Target, the small subunit of exodeoxyribonuclease 7 from a Clostridiales bacterium: MAEKRKKEPEKMTFEEASARLEEIVNTLETGAEPLDKMLALYEEGTALLRRANALLSDAEARVQKVTPEGETVPFEG

Starting design, an 86-residue minibinder: DEESEEEVAEAILRMMKEPLRLLRINIKQMREFVKEVEDEEDEEGGEDEERIRRLREKIRELRQANEDLIELLEEELEIIRELMES

Predicted complex (target, then binder):
């Protein structure tokens, strides 16, 4: 049986995540979907925000690697 | 009790208006950030300490805004689920 837990949106760019979030917002604003689907869209939006934060965290780590703070640590003397 | 379900749906739609507004703001800020990063990659010598500091600050601001919104959405989802269970 195939497992879906390993499907990661690592290939998703910021543009892809933003576009999907925008589509979710537009759909929710219409109010035309059944309540269960609107809740599922809310949950998907939350997951996409968490994915965006993971991407931002990865970007922050890359920026820190370019200028390591260890070289600027002051001396006691 | 179809009228009761319609009243719950209306209340949920009202609750959704503010988080949806905040979602749009966060999306716009993330798109502006991606544009700034792409513009800076086109310029050579973009390794100034000041530029890196600005990038780090922007990343932290975006993460904070997303964390705040996630917390709000999770609180509202709990309320909505309780309303649907009643």
């Amino acid at each position: 049986m195939a497992e879906k837990r390993k499907k990661e949106p690592e290939k998703m760019t910021f543009e892809e995540a933003s576009a999907r979030l925008e589509e979710i917002v537009n759909t929710l604003e219409t109010g035309a979907e059944p309540l269960d689907k609107m809740l599922a869209l809310y949950e998907e939006g939350t997951a996409l925000l968490r994915r965006a934060n993971a991407l931002l965290s990865d970007a922050e780590a890359r920026v820190q690697k370019v200028t390591p703070e260890g070289e600027t640590v002051p001396f006691e003397g | 009790d179809e009228e009761s379900e319609e009243e719950v749906a209306e209340a949920i739609l009202r609750m959704m208006k503010e988080p949806l507004r905040l979602l749009r703001i966060n999306i716009k800020q993330m798109r502006e950030f991606v544009k700034e990063v792409e513009d800076e990659e086109d310029e050579e010598g973009g390794e100034d300490e000041e530029r890196i500091r600005r990038l780090r600050e922007k990343i932290r601001e975006l993460r904070q805004a997303n964390e705040d919104l996630i917390e709000l959405l999770e609180e509202e989802l709990e309320i909505i689920r309780e309303l649907m269970e009643s």

The site is a long, mostly helical surface that the binder meets with two helices. Binder helix 1 runs past target L35, L28, V25, L21 and F14, while helix 2 follows target V63, L56, N53, L49, Y42 and L39. Acidic target residues, including E22, E29, E43 and E60, border this largely nonpolar strip. All structures and binding effects described here are computed, and none has been tested by experiment. Substitutions always refer to the binder, and each mutant is built on the running best, initially the starting design.

V34→M leaves predicted binding unchanged. This helix 1 valine rests against target F14, and so does the methionine. The longer side chain finds no further partner, which may be why it adds nothing.

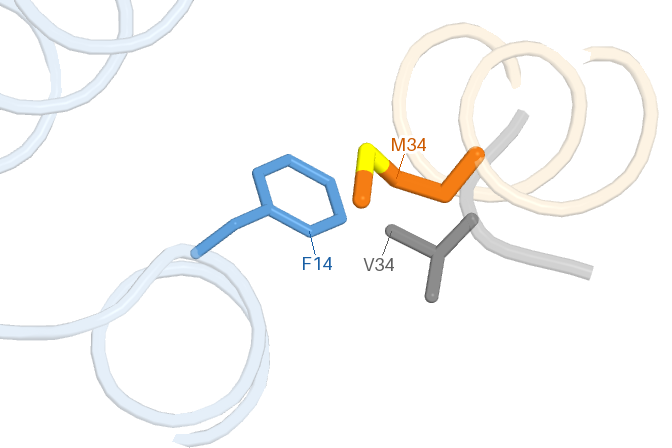
V34→M beside target F14, with the old side chain in gray, the new one in orange and the target in blue. Each close-up shows one of several predicted models, with close polar atoms joined by dashes; some don't hold up in repeat predictions, and the text doesn't count them.

D48→S scores level with the running best. The position lies in the loop between the binder's helices, where neither aspartate nor serine keeps contact with the target. A charge removed here would plausibly go unnoticed at the interface.

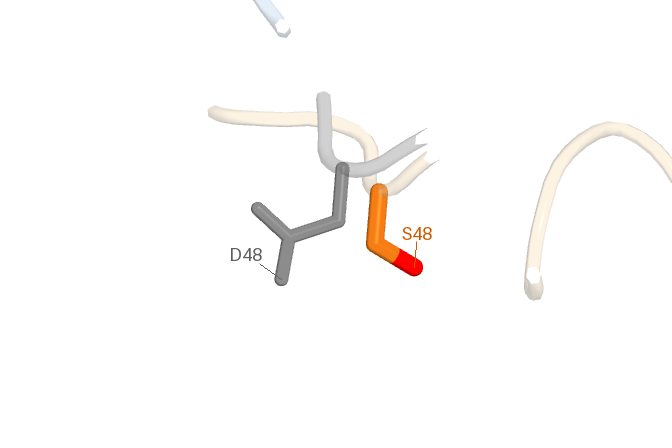
D48→S, with no target residue near enough to draw.

E49→G is expected neither to help nor to hurt. This residue, at the start of helix 2, makes no lasting target contact before or after. Glycine often destabilizes helices, but it may cost little so near the end of one.

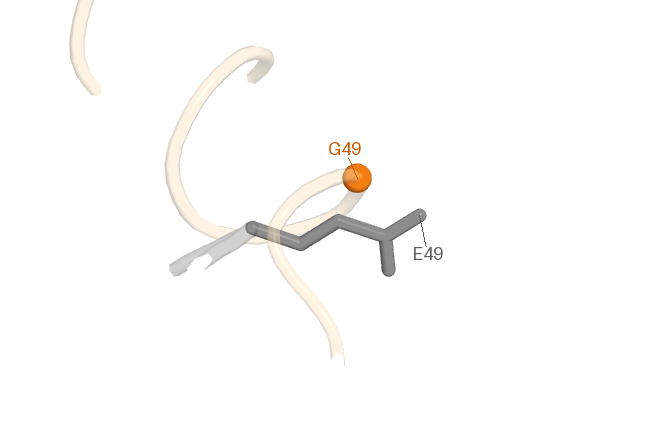
E49→G, with no target residue within drawing range.

With M30→W, predicted binding is about the same. In helix 1, methionine lies against target F14, whereas tryptophan also reaches target A17, S18, L21, L49 and A52. The site evidently has room for a large ring, but the wider contact brings no computed benefit, and the contacts do not reveal why.

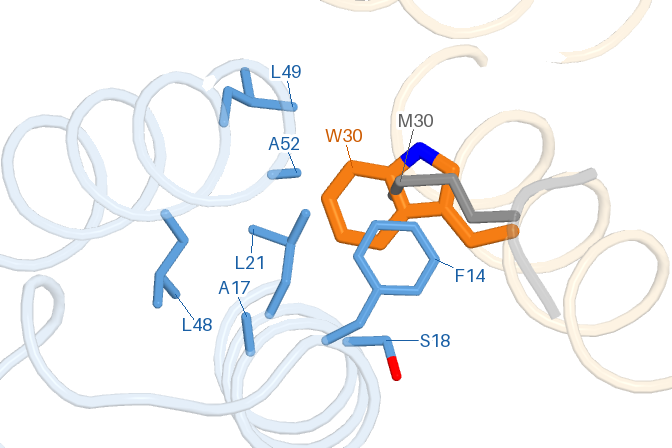
M30→W among target F14, A17, S18, L21, L49 and A52.

E38→R is computed to be neutral. The helix 1 glutamate sits close to target E15, a pairing of like charges. Arginine removes that pairing but forms no steady contact of its own, suggesting that the repulsion was a minor burden.

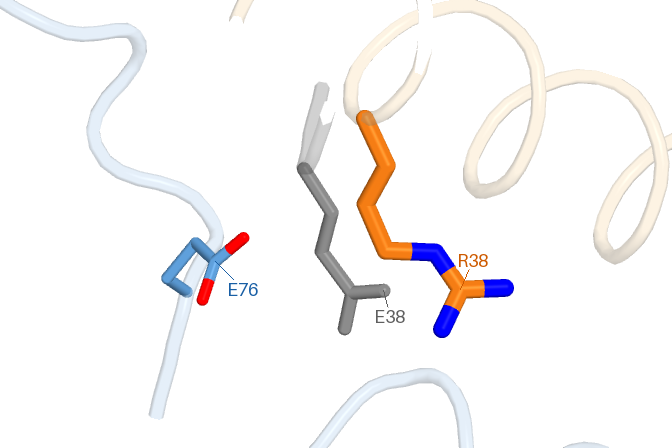
E38→R, shown with target E76.

N66→R is predicted to impair binding severely. Asparagine, in the middle of helix 2, hydrogen bonds to target N53. Arginine loses that bond and lies against target L49, N53 and L56, while binder R63 loses its packing against target N53. A long, charged side chain among leucines, with no acidic partner, is probably a poor replacement for a compact amide.

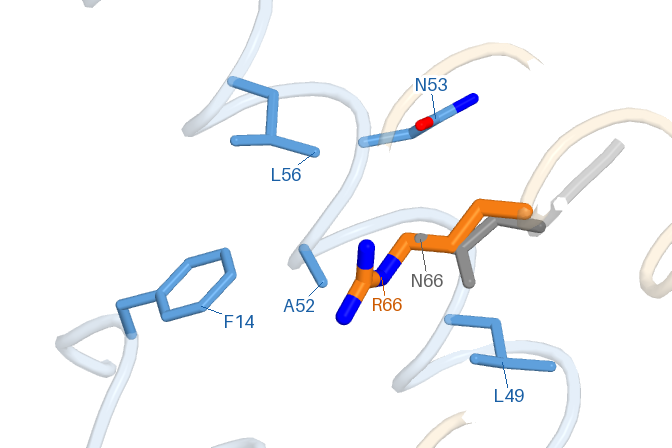
N66→R with target F14, L49, A52, N53 and L56.

The mutant combining R24→L, I52→T and L62→I scores below the running best. In helix 1, R24 hydrogen bonds to target N26 and forms a salt bridge with target E29. Leucine can do neither, and simply packs against target E22 and V25. In helix 2, threonine at 52 only grazes target V63 and V66, where isoleucine sat firmly on V63. Position 62 keeps its contact with target L56. The lost polar bonds and looser packing are both plausible causes, but this mutant cannot separate them.

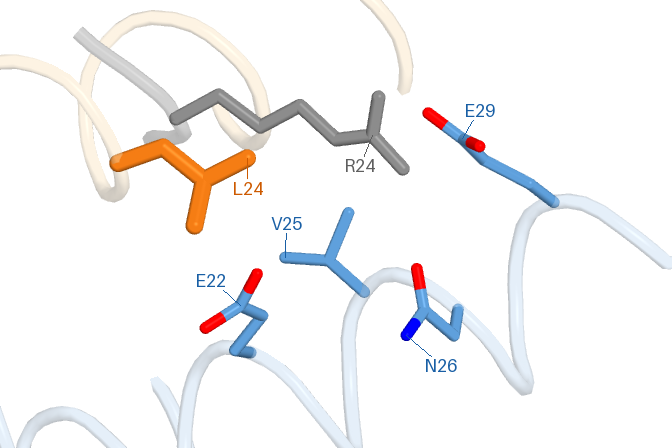
R24→L with target E22, V25, N26 and E29.

L23→K is computed to be strongly unfavorable. This helix 1 leucine nestles against target V25 and L49. With lysine, the complex cannot be modeled with confidence, so its new contacts are unknown. The likely problem is the cost of burying a charge between nonpolar side chains.

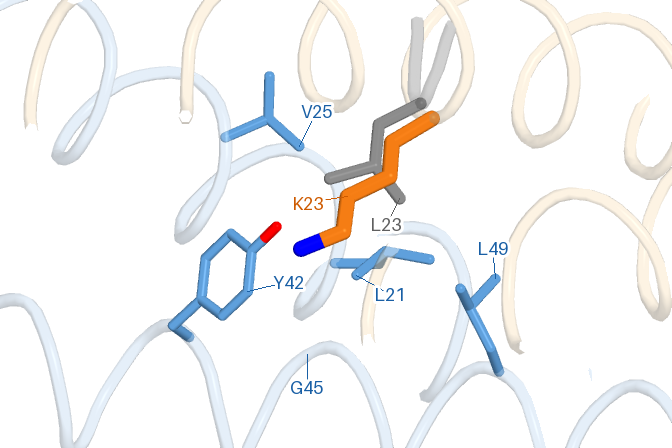
L23→K with target L21, V25, Y42, G45 and L49.

Together, L13→A, V34→M and I52→M make no appreciable difference to predicted binding. In helix 1, L13 only brushes target L28, G31 and M38, and alanine gives up that light contact. The methionines at 34 and 52 take over the existing packing against target F14 and V63, respectively, so the nonpolar contacts largely survive.

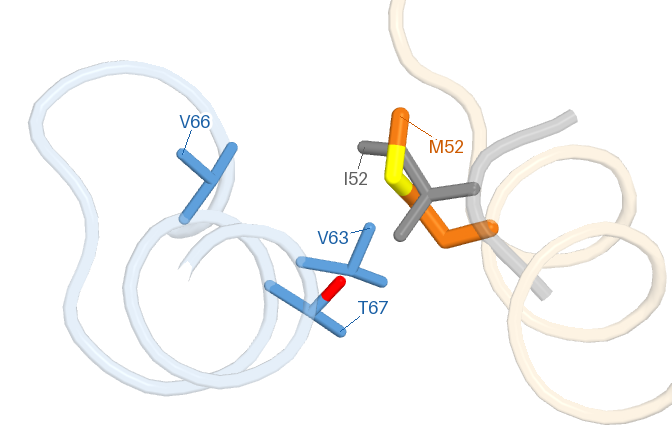
I52→M near target V63, V66 and T67.

Predicted binding is reduced by P19→H, E47→R and E67→M in combination. Position 19 in helix 1 skims target Y42 both before and after, as position 67 in helix 2 does target N53. The new loop arginine just reaches target V66, where glutamate had no steady partner. Binder I70 loses contact with target T46, but these small shifts do not explain the decline.

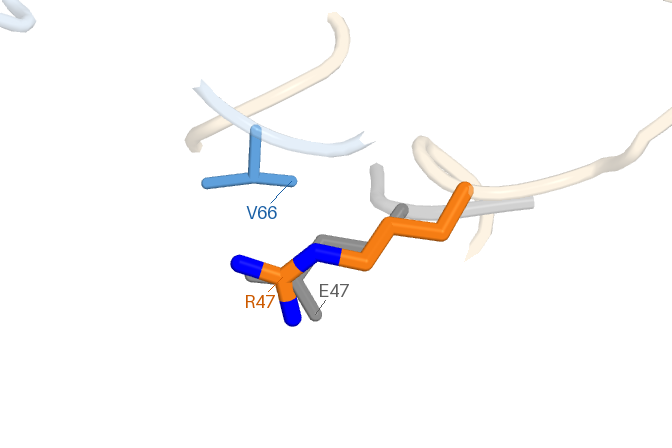
E47→R beside target V66.

E47→S scores on a par with the running best. Neither residue holds on to the target from this loop position. Binder I70 again loses target T46, so that loss seems tolerable. Binder R56 gains a hydrogen bond to target Q64, with no net predicted benefit.

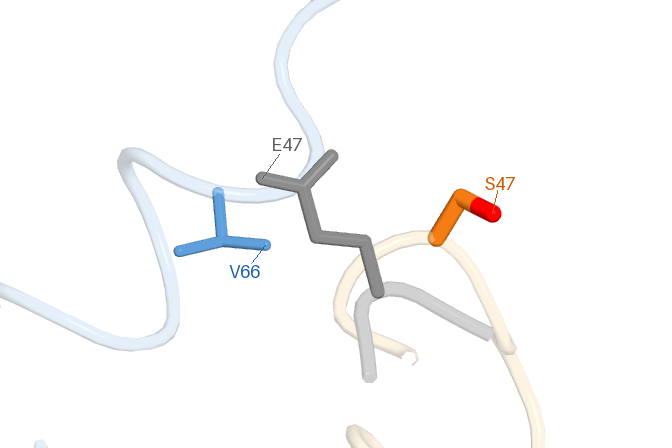
E47→S, shown with target V66.

The combination of L20→V, R63→N and E67→W leaves predicted binding where it was. In helix 1, the shorter valine retains target L28 and E29 but no longer reaches V25. In helix 2, asparagine at 63 stays against target N53 and L56, giving up contact with S57 and the salt bridge to E60. Tryptophan at 67 packs against target N53, which glutamate hardly reached. Gains may offset losses, or each change may matter little.

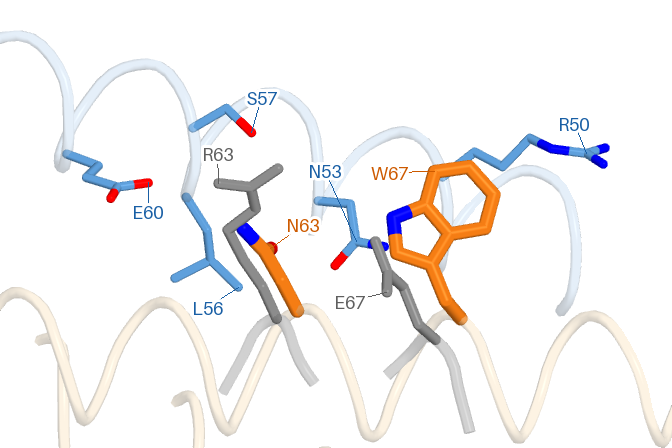
R63→N and E67→W with target R50, N53, L56, S57 and E60.

R56→I is predicted to improve binding, and this mutant becomes the running best. The helix 2 arginine lies against target V63 and Q64 without forming a salt bridge. Isoleucine keeps the same partners, and nearby binder I52 gains contact with target V66. A compact hydrophobic side chain probably suits this valine-bearing patch better than a flexible, charged one. Later mutants all carry I56.

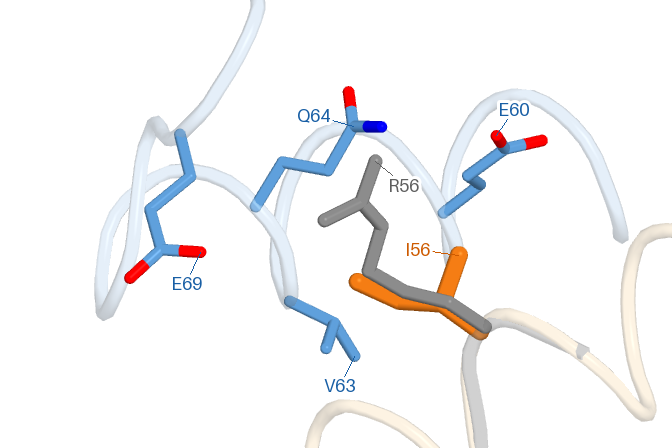
R56→I with target E60, V63, Q64 and E69.

Adding M16→F, M30→Q and L77→M has no clear effect on predicted binding. In helix 1, phenylalanine at 16 keeps target Y42 but loses L28 and M38, while glutamine at 30 still lies against target F14. In helix 2, methionine at 77 retains leucine's partners, target L39, Y42 and E43. Each position keeps some of its packing, which may be enough.

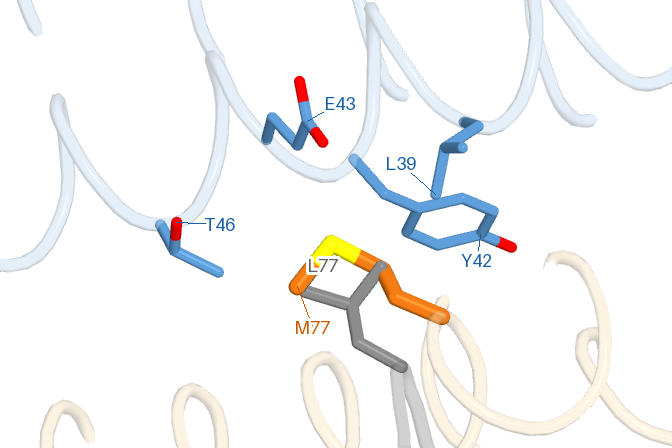
L77→M with target L39, Y42, E43 and T46.

The mutant with L20→Y, R31→I and E49→N is expected to hurt binding. Where L20 spans target V25, L28 and E29, tyrosine holds only L28. Also in helix 1, isoleucine at 31 cannot keep arginine's salt bridge to target E22 and makes only glancing contact with it. Asparagine at 49 picks up target P68. A poorly fitting ring or the lost charge pair could be responsible, though neither is tested alone.

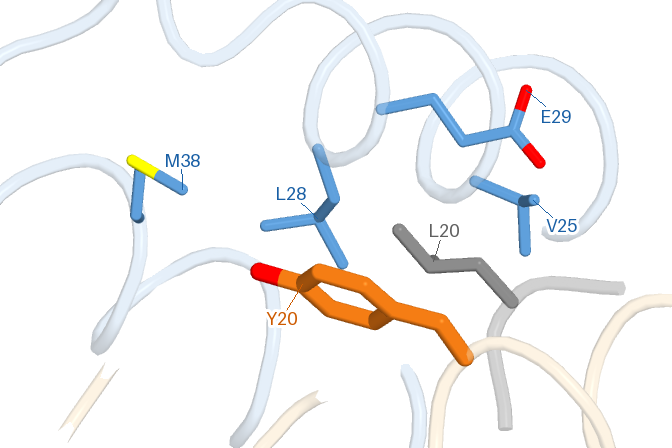
L20→Y with target V25, L28, E29 and M38.

A9→K, L62→I and L77→I together score above the running best, and all three are carried forward. Alanine at 9, early in helix 1, has no steady target contact. Lysine reaches a target loop, hydrogen bonds to the backbone of G31 and E33, and packs against target L35. Binder L13 also settles against target G31. In helix 2, the isoleucines keep the leucines' partners: target L56 for position 62, and target L39, Y42 and E43 for position 77. Lysine's amino group suits exposed backbone carbonyls, making it a plausible source of the gain, but the credit belongs to the set.

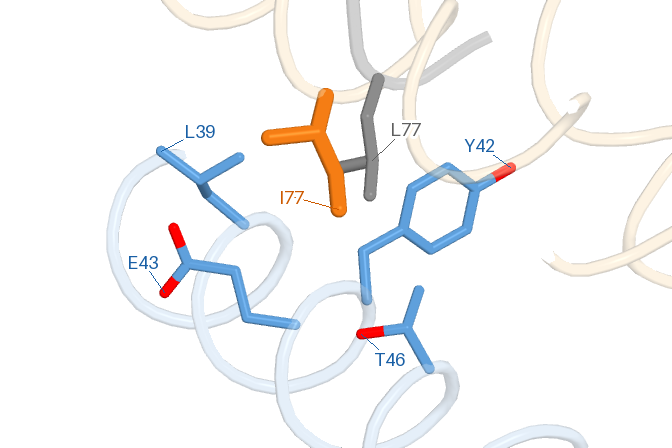
L77→I with target L39, Y42, E43 and T46.

The best design overall carries A9→K, R56→I, L62→I and L77→I. Its interface is modeled with confidence, and its predicted binding is much improved over the start.

Final design: DEESEEEVKEAILRMMKEPLRLLRINIKQMREFVKEVEDEEDEEGGEDEERIRRLIEKIREIRQANEDLIELLEEEIEIIRELMES

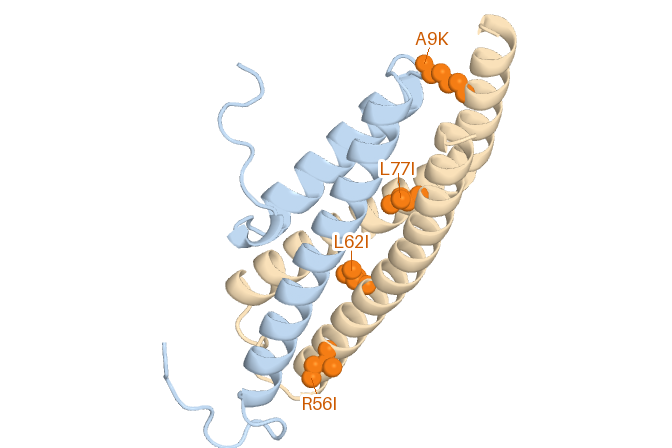
The final complex, with the target in pale blue, the binder in pale orange and the substituted side chains as orange spheres.

For this target, the predictions favor a long hydrophobic face built from both binder helices. On helix 1, I12, M16, L20 and L23 cover the target from L35 and L28 to V25 and L49, while I27, M30, F33 and V34 cover L21 and F14. On helix 2, binder I52, I56, I59 and I62 meet the target stretch from V63 to L56, and binder L69, I70, L73, I77, I80 and M84 continue past target L49, Y42 and L39. The clearest single lessons are to keep binder position 23 nonpolar, keep a compact hydrogen-bonding residue at 66 opposite target N53, and prefer isoleucine to arginine at 56.

Charged side chains appear best placed along the borders, where they have partners. In the final model, binder K9 meets the target loop backbone, and binder R24, R63, E74 and R81 pair with target E29, E60, R50 and E43, respectively, although their individual worth is not established. Extra bulk at binder positions 30 and 34, or serine in the loop at 47 and 48, offers no predicted gain. Above all, the predictions argue against pushing a long, charged side chain into the nonpolar middle of the site around target L49.